# Shaping a minibinder against a histidine triad protein

How does a small helical protein grip a surface where acidic side chains, a lysine and exposed backbone lie among aromatic and aliphatic patches? Polar groups give up water on binding and need partners in return, while nonpolar patches need side chains that fit. This is the problem posed by a site on the histidine triad (HIT) protein of Marinomonas mediterranea.

Target sequence: MFELDERLANDSVLVGHLSLCELRVINDAQFPWFILVPTRAGISEIYQLTEEDRASLMAESCLLAEAMHDSFSADKLNIAAIGNKVSQLHLHHVARFESDACWPEPIWGKLPSIPYEESELANILQKIRTLLESHLRVTEASGELYY

Starting binder, 94 residues: SEEEERRFEELLARLELLRREQKRLRREMRAVAKAAGVPPPASSDPDIYSSRLAAAYEESGGDGDLRSKSEAVRELRGKAIEVSAELREVRARL

Structure prediction before any mutation:
């Protein structure tokens, strides 16, 4: 049975569900930073997914990347699976700007997080949910608030 | 069709130009603010970032027109979203 790693749940907020992946935003206001978590039990590496699921993951990554560029007009996206602390497969998508706190370095392991203010988090959620509305289901999970 | 493929390439090029202009304006705004000693705002949202940067520059006594540049960045993003939507429609027909 698929179960989201508790550390991922604690460090992020649910955006919604795609066909394969749960889409979440990492609670760090310094970067527009999303993860795709394939809802398959026991998966820690991309190669462990079936061929069909690997194709679905790539399609959903591309869909998210377009929505992120539309929402944020980033100078670059950084897309990576790291997993050294949390082994459950989660594919990072980070919008990067020349003005951000870490440019040109990768962000992993660099800075402590700065949580979103409630209104800024609501804005980011609304932007992404609107652009992905035809693909994304937004549902309550474990008693979280809607919208 | 060859016409739809050409349209796709035109839209892709237009989108790139709109995004490049946004980057140029953001870089210009940062340079002006930095020269005036204004620290970058914390927000990663481009609309909020540009607006806060322009406001801080004015509060520091800056007399450049960063507010109109902030508005231009927001306008370019809106245009890019429209082009991006049309691009997706054309791509779906290919």
């Amino acid at each position: 049975m698929f179960e989201l790693d508790e550390r991922l749940a604690n460090d992020s907020v649910l955006v919604g569900h795609l066909s394969l992946c749960e889409l979440r935003v990492i609670n760090d206001a310094q970067f527009p930073w999303f993860i795709l978590v394939p809802t398959r039990a026991g998966i820690s590496e991309i190669y462990q997914l079936t061929e069909e699921d690997r194709a679905s993951l790539m399609a959903e990554s591309c869909l998210l990347a377009e929505a992120m560029h539309d929402s944020f007009s980033a100078d670059k996206l950084n897309i990576a699976a790291i997993g050294n602390k949390v082994s459950q497969l989660h594919l990072h998508h980070v919008a990067r700007f020349e003005s951000d706190a870490c440019w040109p370095e990768p962000i992993w392991g660099k800075l402590p997080s700065i949580p979103y203010e409630e209104s800024e988090l609501a804005n980011i959620l609304q932007k992404i949910r609107t652009l992905l509305e035809s693909h994304l289901r937004v549902t309550e999970a474990s008693g979280e608030l809607y919208y | 069709s060859e016409e739809e493929e050409r349209r796709f390439e035109e839209l892709l090029a237009r989108l790139e130009l709109l995004r490049r202009e946004q980057k140029r304006l953001r870089r210009e705004m940062r340079a002006v603010a930095k020269a005036a000693g204004v620290p970058p705002p914390a927000s990663s949202d481009p609309d909020i970032y540009s607006s806060r940067l322009a406001a801080a520059y004015e509060e520091s006594g800056g007399d450049g027109d960063l507010r109109s540049k902030s508005e231009a960045v927001r306008e370019l993003r809106g245009k890019a979203i429209e082009v991006s939507a049309e691009l997706r429609e054309v791509r779906a027909r290919l």

All structures and outcomes here, however plausible, are computed rather than measured. Each step makes one or more swaps in the current lead, the best design so far.

## Step 1: R26L + R30L + P46I + R88K

What's your call on R26L + R30L + P46I + R88K: keep, cut or indifferent?

Cut; predicted binding worsens. In the starting binder, R26 and R30 form salt bridges with target D75 and E98, P46 rests against target F72, and R88 pairs with target D70. The variant cannot be placed reliably, so its contacts are unknown. Leucine cannot replace a salt bridge, which may contribute, but no single swap can be blamed.

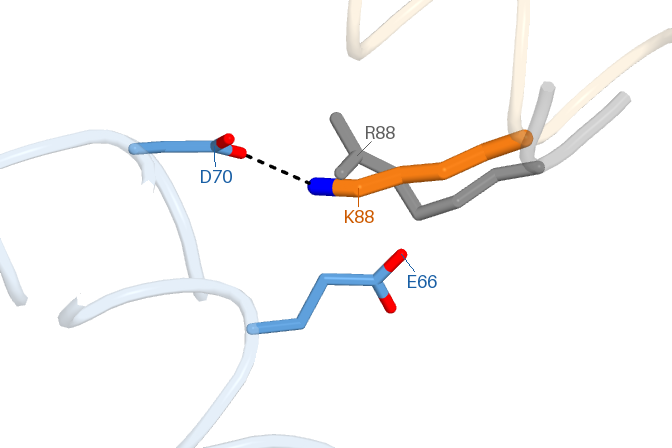
Binder swap R88K, with the old side chain gray, the new one orange, and target E66 and D70 blue. Each close-up shows one of several predicted models, with close polar atoms joined by dashes; the text goes by what most predictions agree on, which may be fewer bonds.

## Step 2: S44G + P46N + R77L

What's the verdict on S44G + P46N + R77L?

Unfavourable, with weaker predicted binding. Binder S44 hydrogen-bonds to the backbone of target A29 and touches target F31 and P32, while binder R77 sits near the like-charged target K127. No dependable binding geometry emerges for the variant. Adding glycine and removing proline may loosen the loop leading into helix 2, outweighing any relief of charge repulsion.

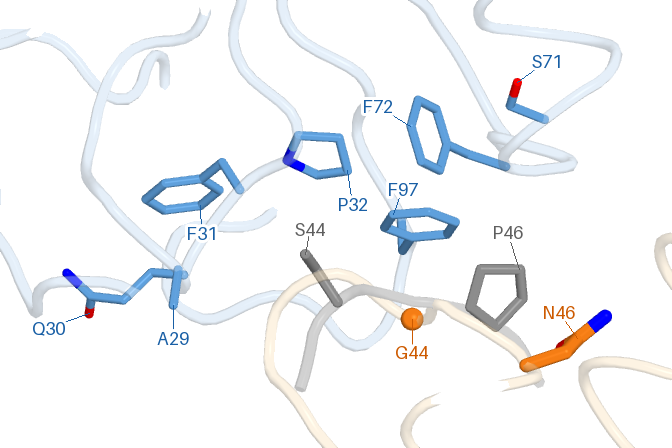
Binder swaps S44G + P46N, with target residues including A29, F31, P32 and F72.

## Step 3: K34A + A42L + S44A + I81V

You need a binder at least as good as the current lead. Does K34A + A42L + S44A + I81V clear that bar?

Yes, and it is predicted to surpass it. In the binder's loop, A42 only grazes the target, whereas L42 lies against target Q30 and I114. Binder A44 makes a backbone-to-backbone hydrogen bond with target A29 and nestles among target F31, P32 and Y116. Binder V81 touches target D70 as isoleucine does, and position 34 has no lasting contact either way. Better nonpolar fit at the loop is a likely explanation, though it is not isolated. All four swaps carry forward.

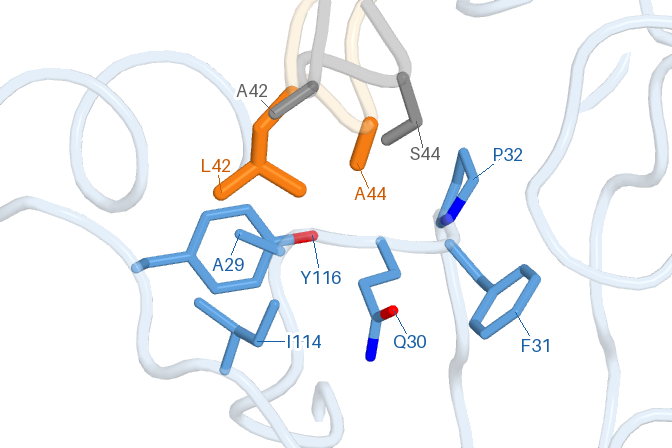
Binder swaps S44A + A42L, with target A29, Q30, F31, P32, I114 and Y116.

## Step 4: A44T + D45S + Y49W

Does A44T + D45S + Y49W leave affinity intact?

No, predicted affinity drops sharply. In the current lead, D45 forms a hydrogen bond with target N123 and a salt bridge with target K127, while Y49 just brushes target S99. The variant has no trustworthy placement. Serine gives up the charge, and branched threonine or bulky tryptophan may fit poorly.

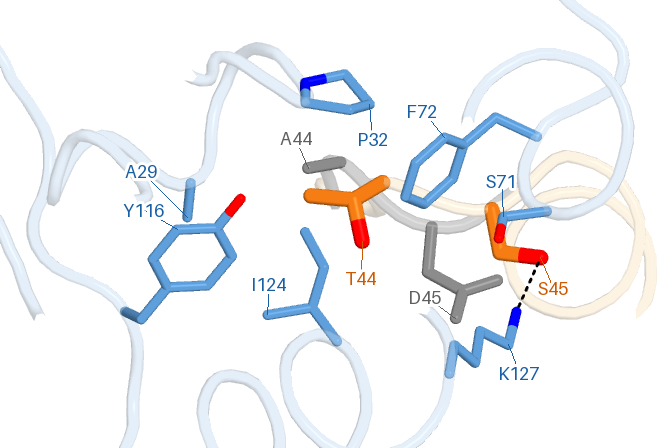
Binder swaps A44T + D45S, with target residues including A29, P32, Y116 and K127.

## Step 5: R19D + R30Y + I48K + R52N

If the current lead acquires R19D + R30Y + I48K + R52N, which way does binding move?

Far downward, the prediction says. The three binder arginines lose their salt bridges to target D70, E98 and E120, and K48 lacks isoleucine's contact with target E120. Binder D19 gains a hydrogen bond to target H69, but binder A44 loses its backbone bond to target A29. Poorer charge matching with this acidic surface is a reasonable inference.

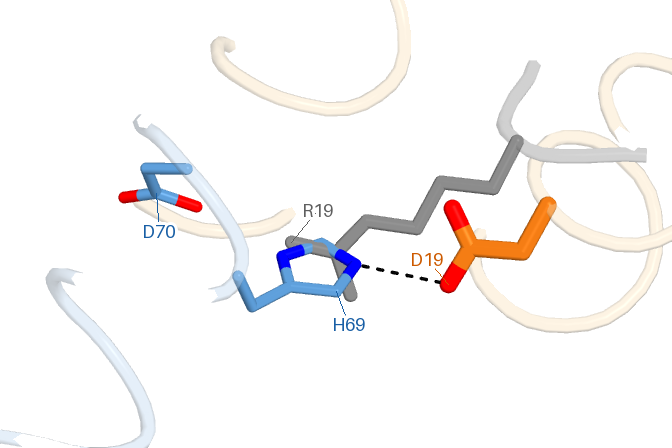
Binder swap R19D, with target H69 and D70.

## Step 6: S1G

Put plainly, does S1G help or harm binding?

It harms predicted binding, and badly. Neither residue at the binder's N-terminus holds a target contact, yet the modelled binder shifts. Its Q22 loses a hydrogen bond to target S73 and its K23 loses a salt bridge to target E98, while its R19 gains one to target E66. The contacts do not explain why this swap would cause the shift.

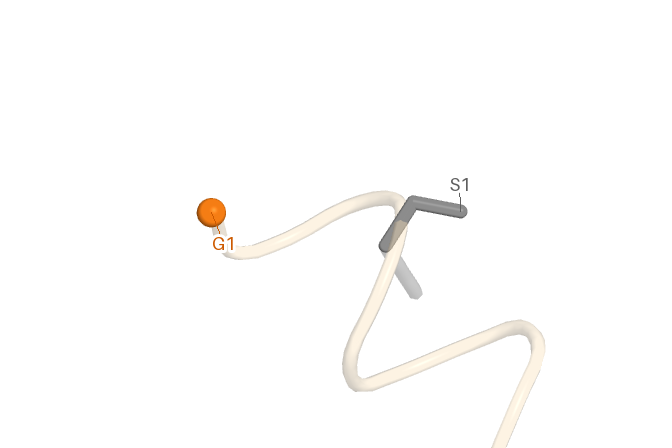
Binder swap S1G, with the old binder laid onto the new pose and no target residue near enough to draw.

## Step 7: K23Y + L42Q + R91L

Keep, cut or indifferent: where does K23Y + L42Q + R91L belong?

Cut; computed binding is far worse. Binder K23 in helix 1 and R91 in helix 3 pair with target E98 and E66, and binder L42 meets target Q30 and I114. The variant finds no convincing arrangement on the target. Removing those charges while making a nonpolar contact polar could weaken several regions at once.

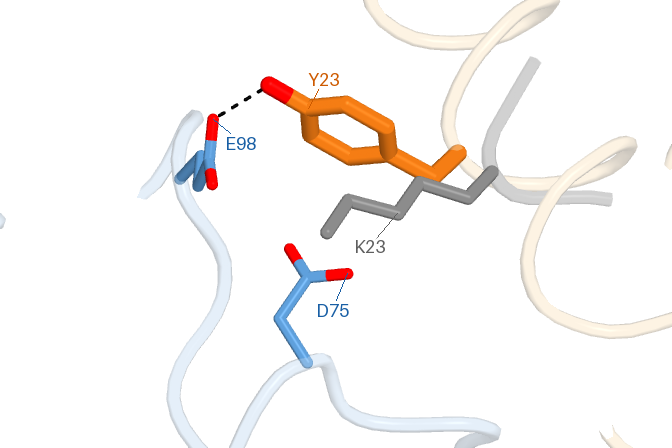
Binder swap K23Y, with target D75 and E98.

## Step 8: R26K + D45E + R77Q + R88E

What verdict does R26K + D45E + R77Q + R88E earn?

Unfavourable, with much weaker binding expected. Binder R26 pairs with target D75, hydrogen-bonds to the backbone of target S73 and touches target F97, a combination lysine may struggle to reproduce. R88E puts an acid where the current lead pairs with target E66 and D70. Repulsion is plausible, but the variant's placement is too uncertain to show it.

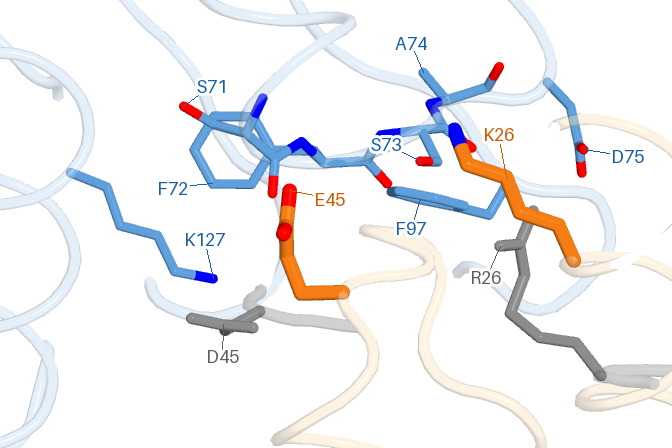
Binder swaps R26K + D45E laid onto the earlier design's pose, with target residues including S73, D75, F97 and K127.

## Step 9: R26Q + S43A + P46V + R77H

Is R26Q + S43A + P46V + R77H at least as good as the current lead?

No, it is predicted to fall far short. The swaps remove the charge facing target D75, the binder S43 hydroxyl, at a position that hydrogen-bonds to target E120, and the proline ring lying against target F72 and F97. With no reliable structure for the variant, any of these losses, or that of binder R77, could be responsible.

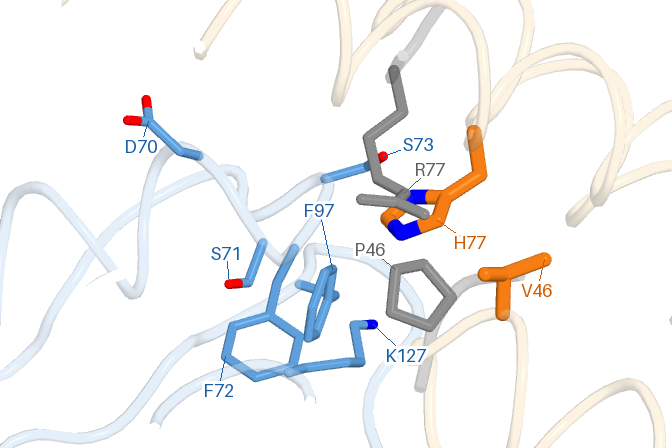
Binder swaps R77H + P46V, with target residues including S71, F72, F97 and K127.

## Step 10: R30P + D45N + D47Q + R91Y

Does affinity stay intact after R30P + D45N + D47Q + R91Y?

No, modelled affinity falls steeply. Binder D45 and D47 both pair with target K127, while binder R30 and R91 pair with target E98 and E66. Every replacement is neutral, and proline may also disrupt helix 1. These remain inferences, since the new contacts cannot be assigned.

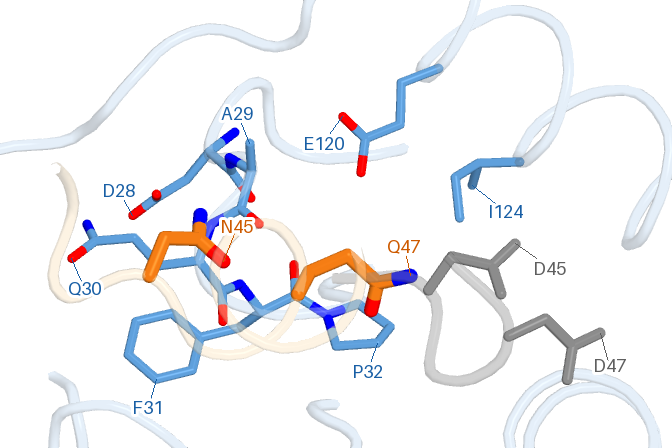
Binder swaps D45N + D47Q laid onto the earlier design's pose, with target residues including A29, F31, E120 and I124.

## Step 11: S1G + L53M + D65A

Suppose the current lead acquires S1G + L53M + D65A. Where does binding go?

Upward, by prediction. None of these binder positions keeps a target contact before or after, and binder R19 even loses its salt bridge to target D70, so the contacts do not explain the gain. S1G fares badly alone, which suggests that its effect depends on context or that the prediction is sensitive to small changes. All three swaps carry forward.

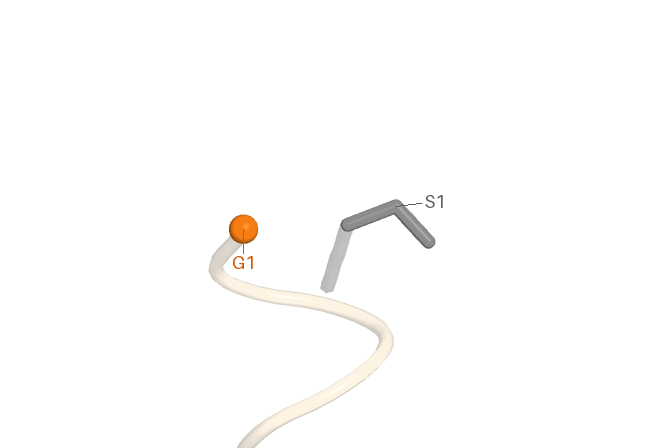
Binder swap S1G, with no target residue close enough to draw.

## Step 12: S50N

In plain terms, does S50N help or harm?

It helps predicted binding. Neither serine nor asparagine at this position in binder helix 2 steadily touches the target. The gain belongs to this swap alone, although no contact accounts for it. N50 joins the current lead.

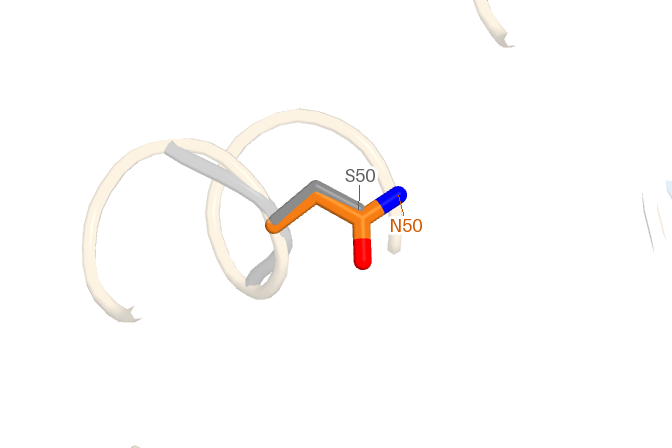
Binder swap S50N, with no target residue within drawing range.

## Step 13: R14E + R30A + E86Q + R88I

Make the call on R14E + R30A + E86Q + R88I: keep, cut or indifferent?

Keep; predicted binding improves. Binder position 88 trades its salt bridge to target D70 for contact with target L63, still touching target E66. Binder A30 gives up the bridge to target E98, and binder positions 14 and 86 remain out of contact. Elsewhere, binder K23 gains a salt bridge to target D75, and binder Y49 a hydrogen bond to target S99. Isoleucine against leucine may supply useful nonpolar contact, but the credit belongs to the group. All four swaps carry forward.

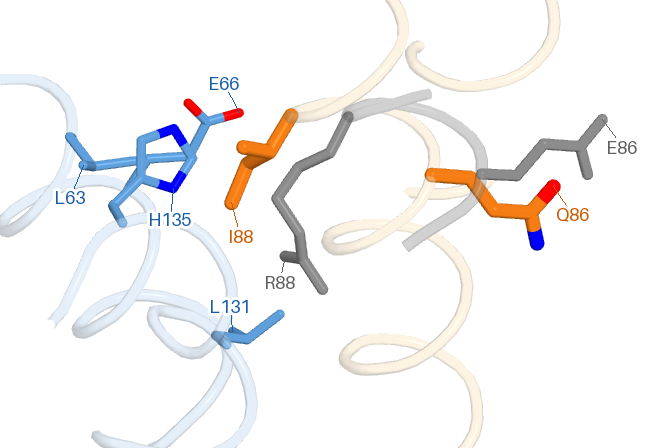
Binder swaps R88I + E86Q, with the old binder laid onto the new pose beside target L63, E66, L131 and H135.

## Step 14: R77N

What's the verdict on R77N?

Unfavourable, with far weaker computed binding. Despite their like charges, binder R77 lies against target K127, and it hydrogen-bonds to the backbone of target S71. The shorter N77 bonds instead to target S73 and the backbone of target D70. Binder K23 also loses its bridge to target D75, and binder V81 its contact with target L131. Arginine's reach appears to be worth more than any repulsion costs.

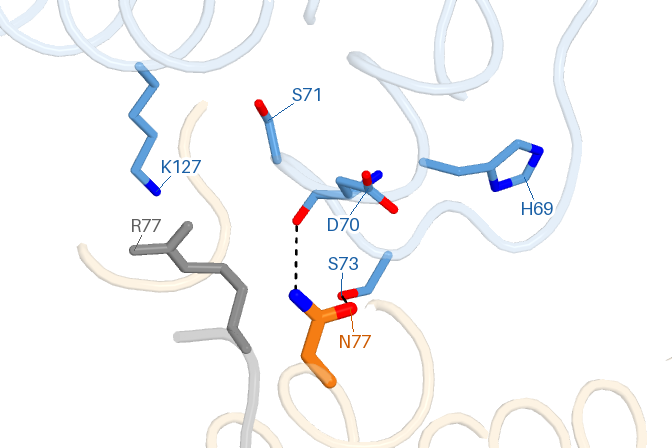
Binder swap R77N, with target H69, D70, S71, S73 and K127.

## Step 15: L42M + A44S + I48A + L87R

Does L42M + A44S + I48A + L87R meet the bar set by the current lead?

Yes, its predicted binding roughly matches it. Binder M42 touches target A29 and Q30 but loses target I114, and binder A48 loses target E120. In return, binder S44 keeps the backbone bond to target A29 and hydrogen-bonds to target Y116, while binder R87 pairs with target E66. Gains and losses may cancel. These swaps are not carried forward.

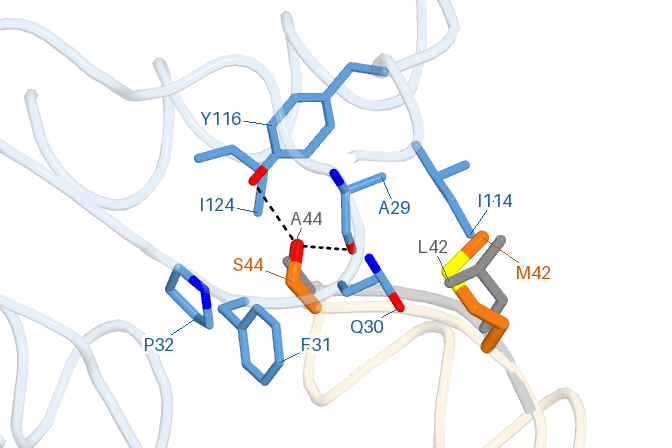
Binder swaps A44S + L42M, with target residues including A29, Q30, I114 and Y116.

## What this target wants

The best design comes from step 13 and combines the swaps of steps 3, 11, 12 and 13. It is predicted to bind far better than the start, with a confidently modelled interface.

Final sequence: GEEEERRFEELLAELELLRREQKRLRREMAAVAAAAGVPPPLSADPDIYNSRMAAAYEESGGDGALRSKSEAVRELRGKAVEVSAQLIEVRARL

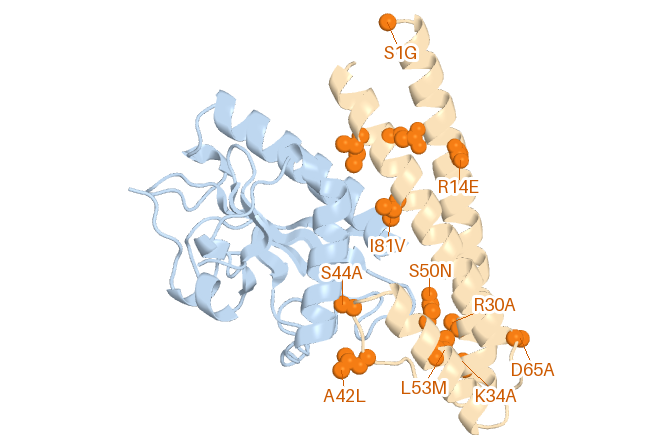
The whole final complex, with the target pale blue, the binder pale orange, and side chains that differ from the start as orange spheres.

Along binder helix 1, the predictions favour long, positive side chains: R19, K23, R26 and R27 face target D70, D75 and E98, with binder Q22 bonding to target S73. In the binder's loop, they favour a sizeable nonpolar residue at 42 and a small one at 44, whose backbone meets target A29. Just beyond, binder P46 lies against target F72, the acids at 45 and 47 pair with target K127, and binder R52 pairs with target E120.

In binder helix 3, the favoured design has arginine at 77 reaching the backbone of target S71, aliphatic residues at 81 and 88 against target L131 and L63, and R91 paired with target E66.

The predictions discourage shortening binder R77 to asparagine, and they generally disfavour removing several charge pairs together or placing acids opposite target E66 and D70, though that evidence comes from grouped swaps. Not every salt bridge is needed, since the best design does without those of binder R30 and R88.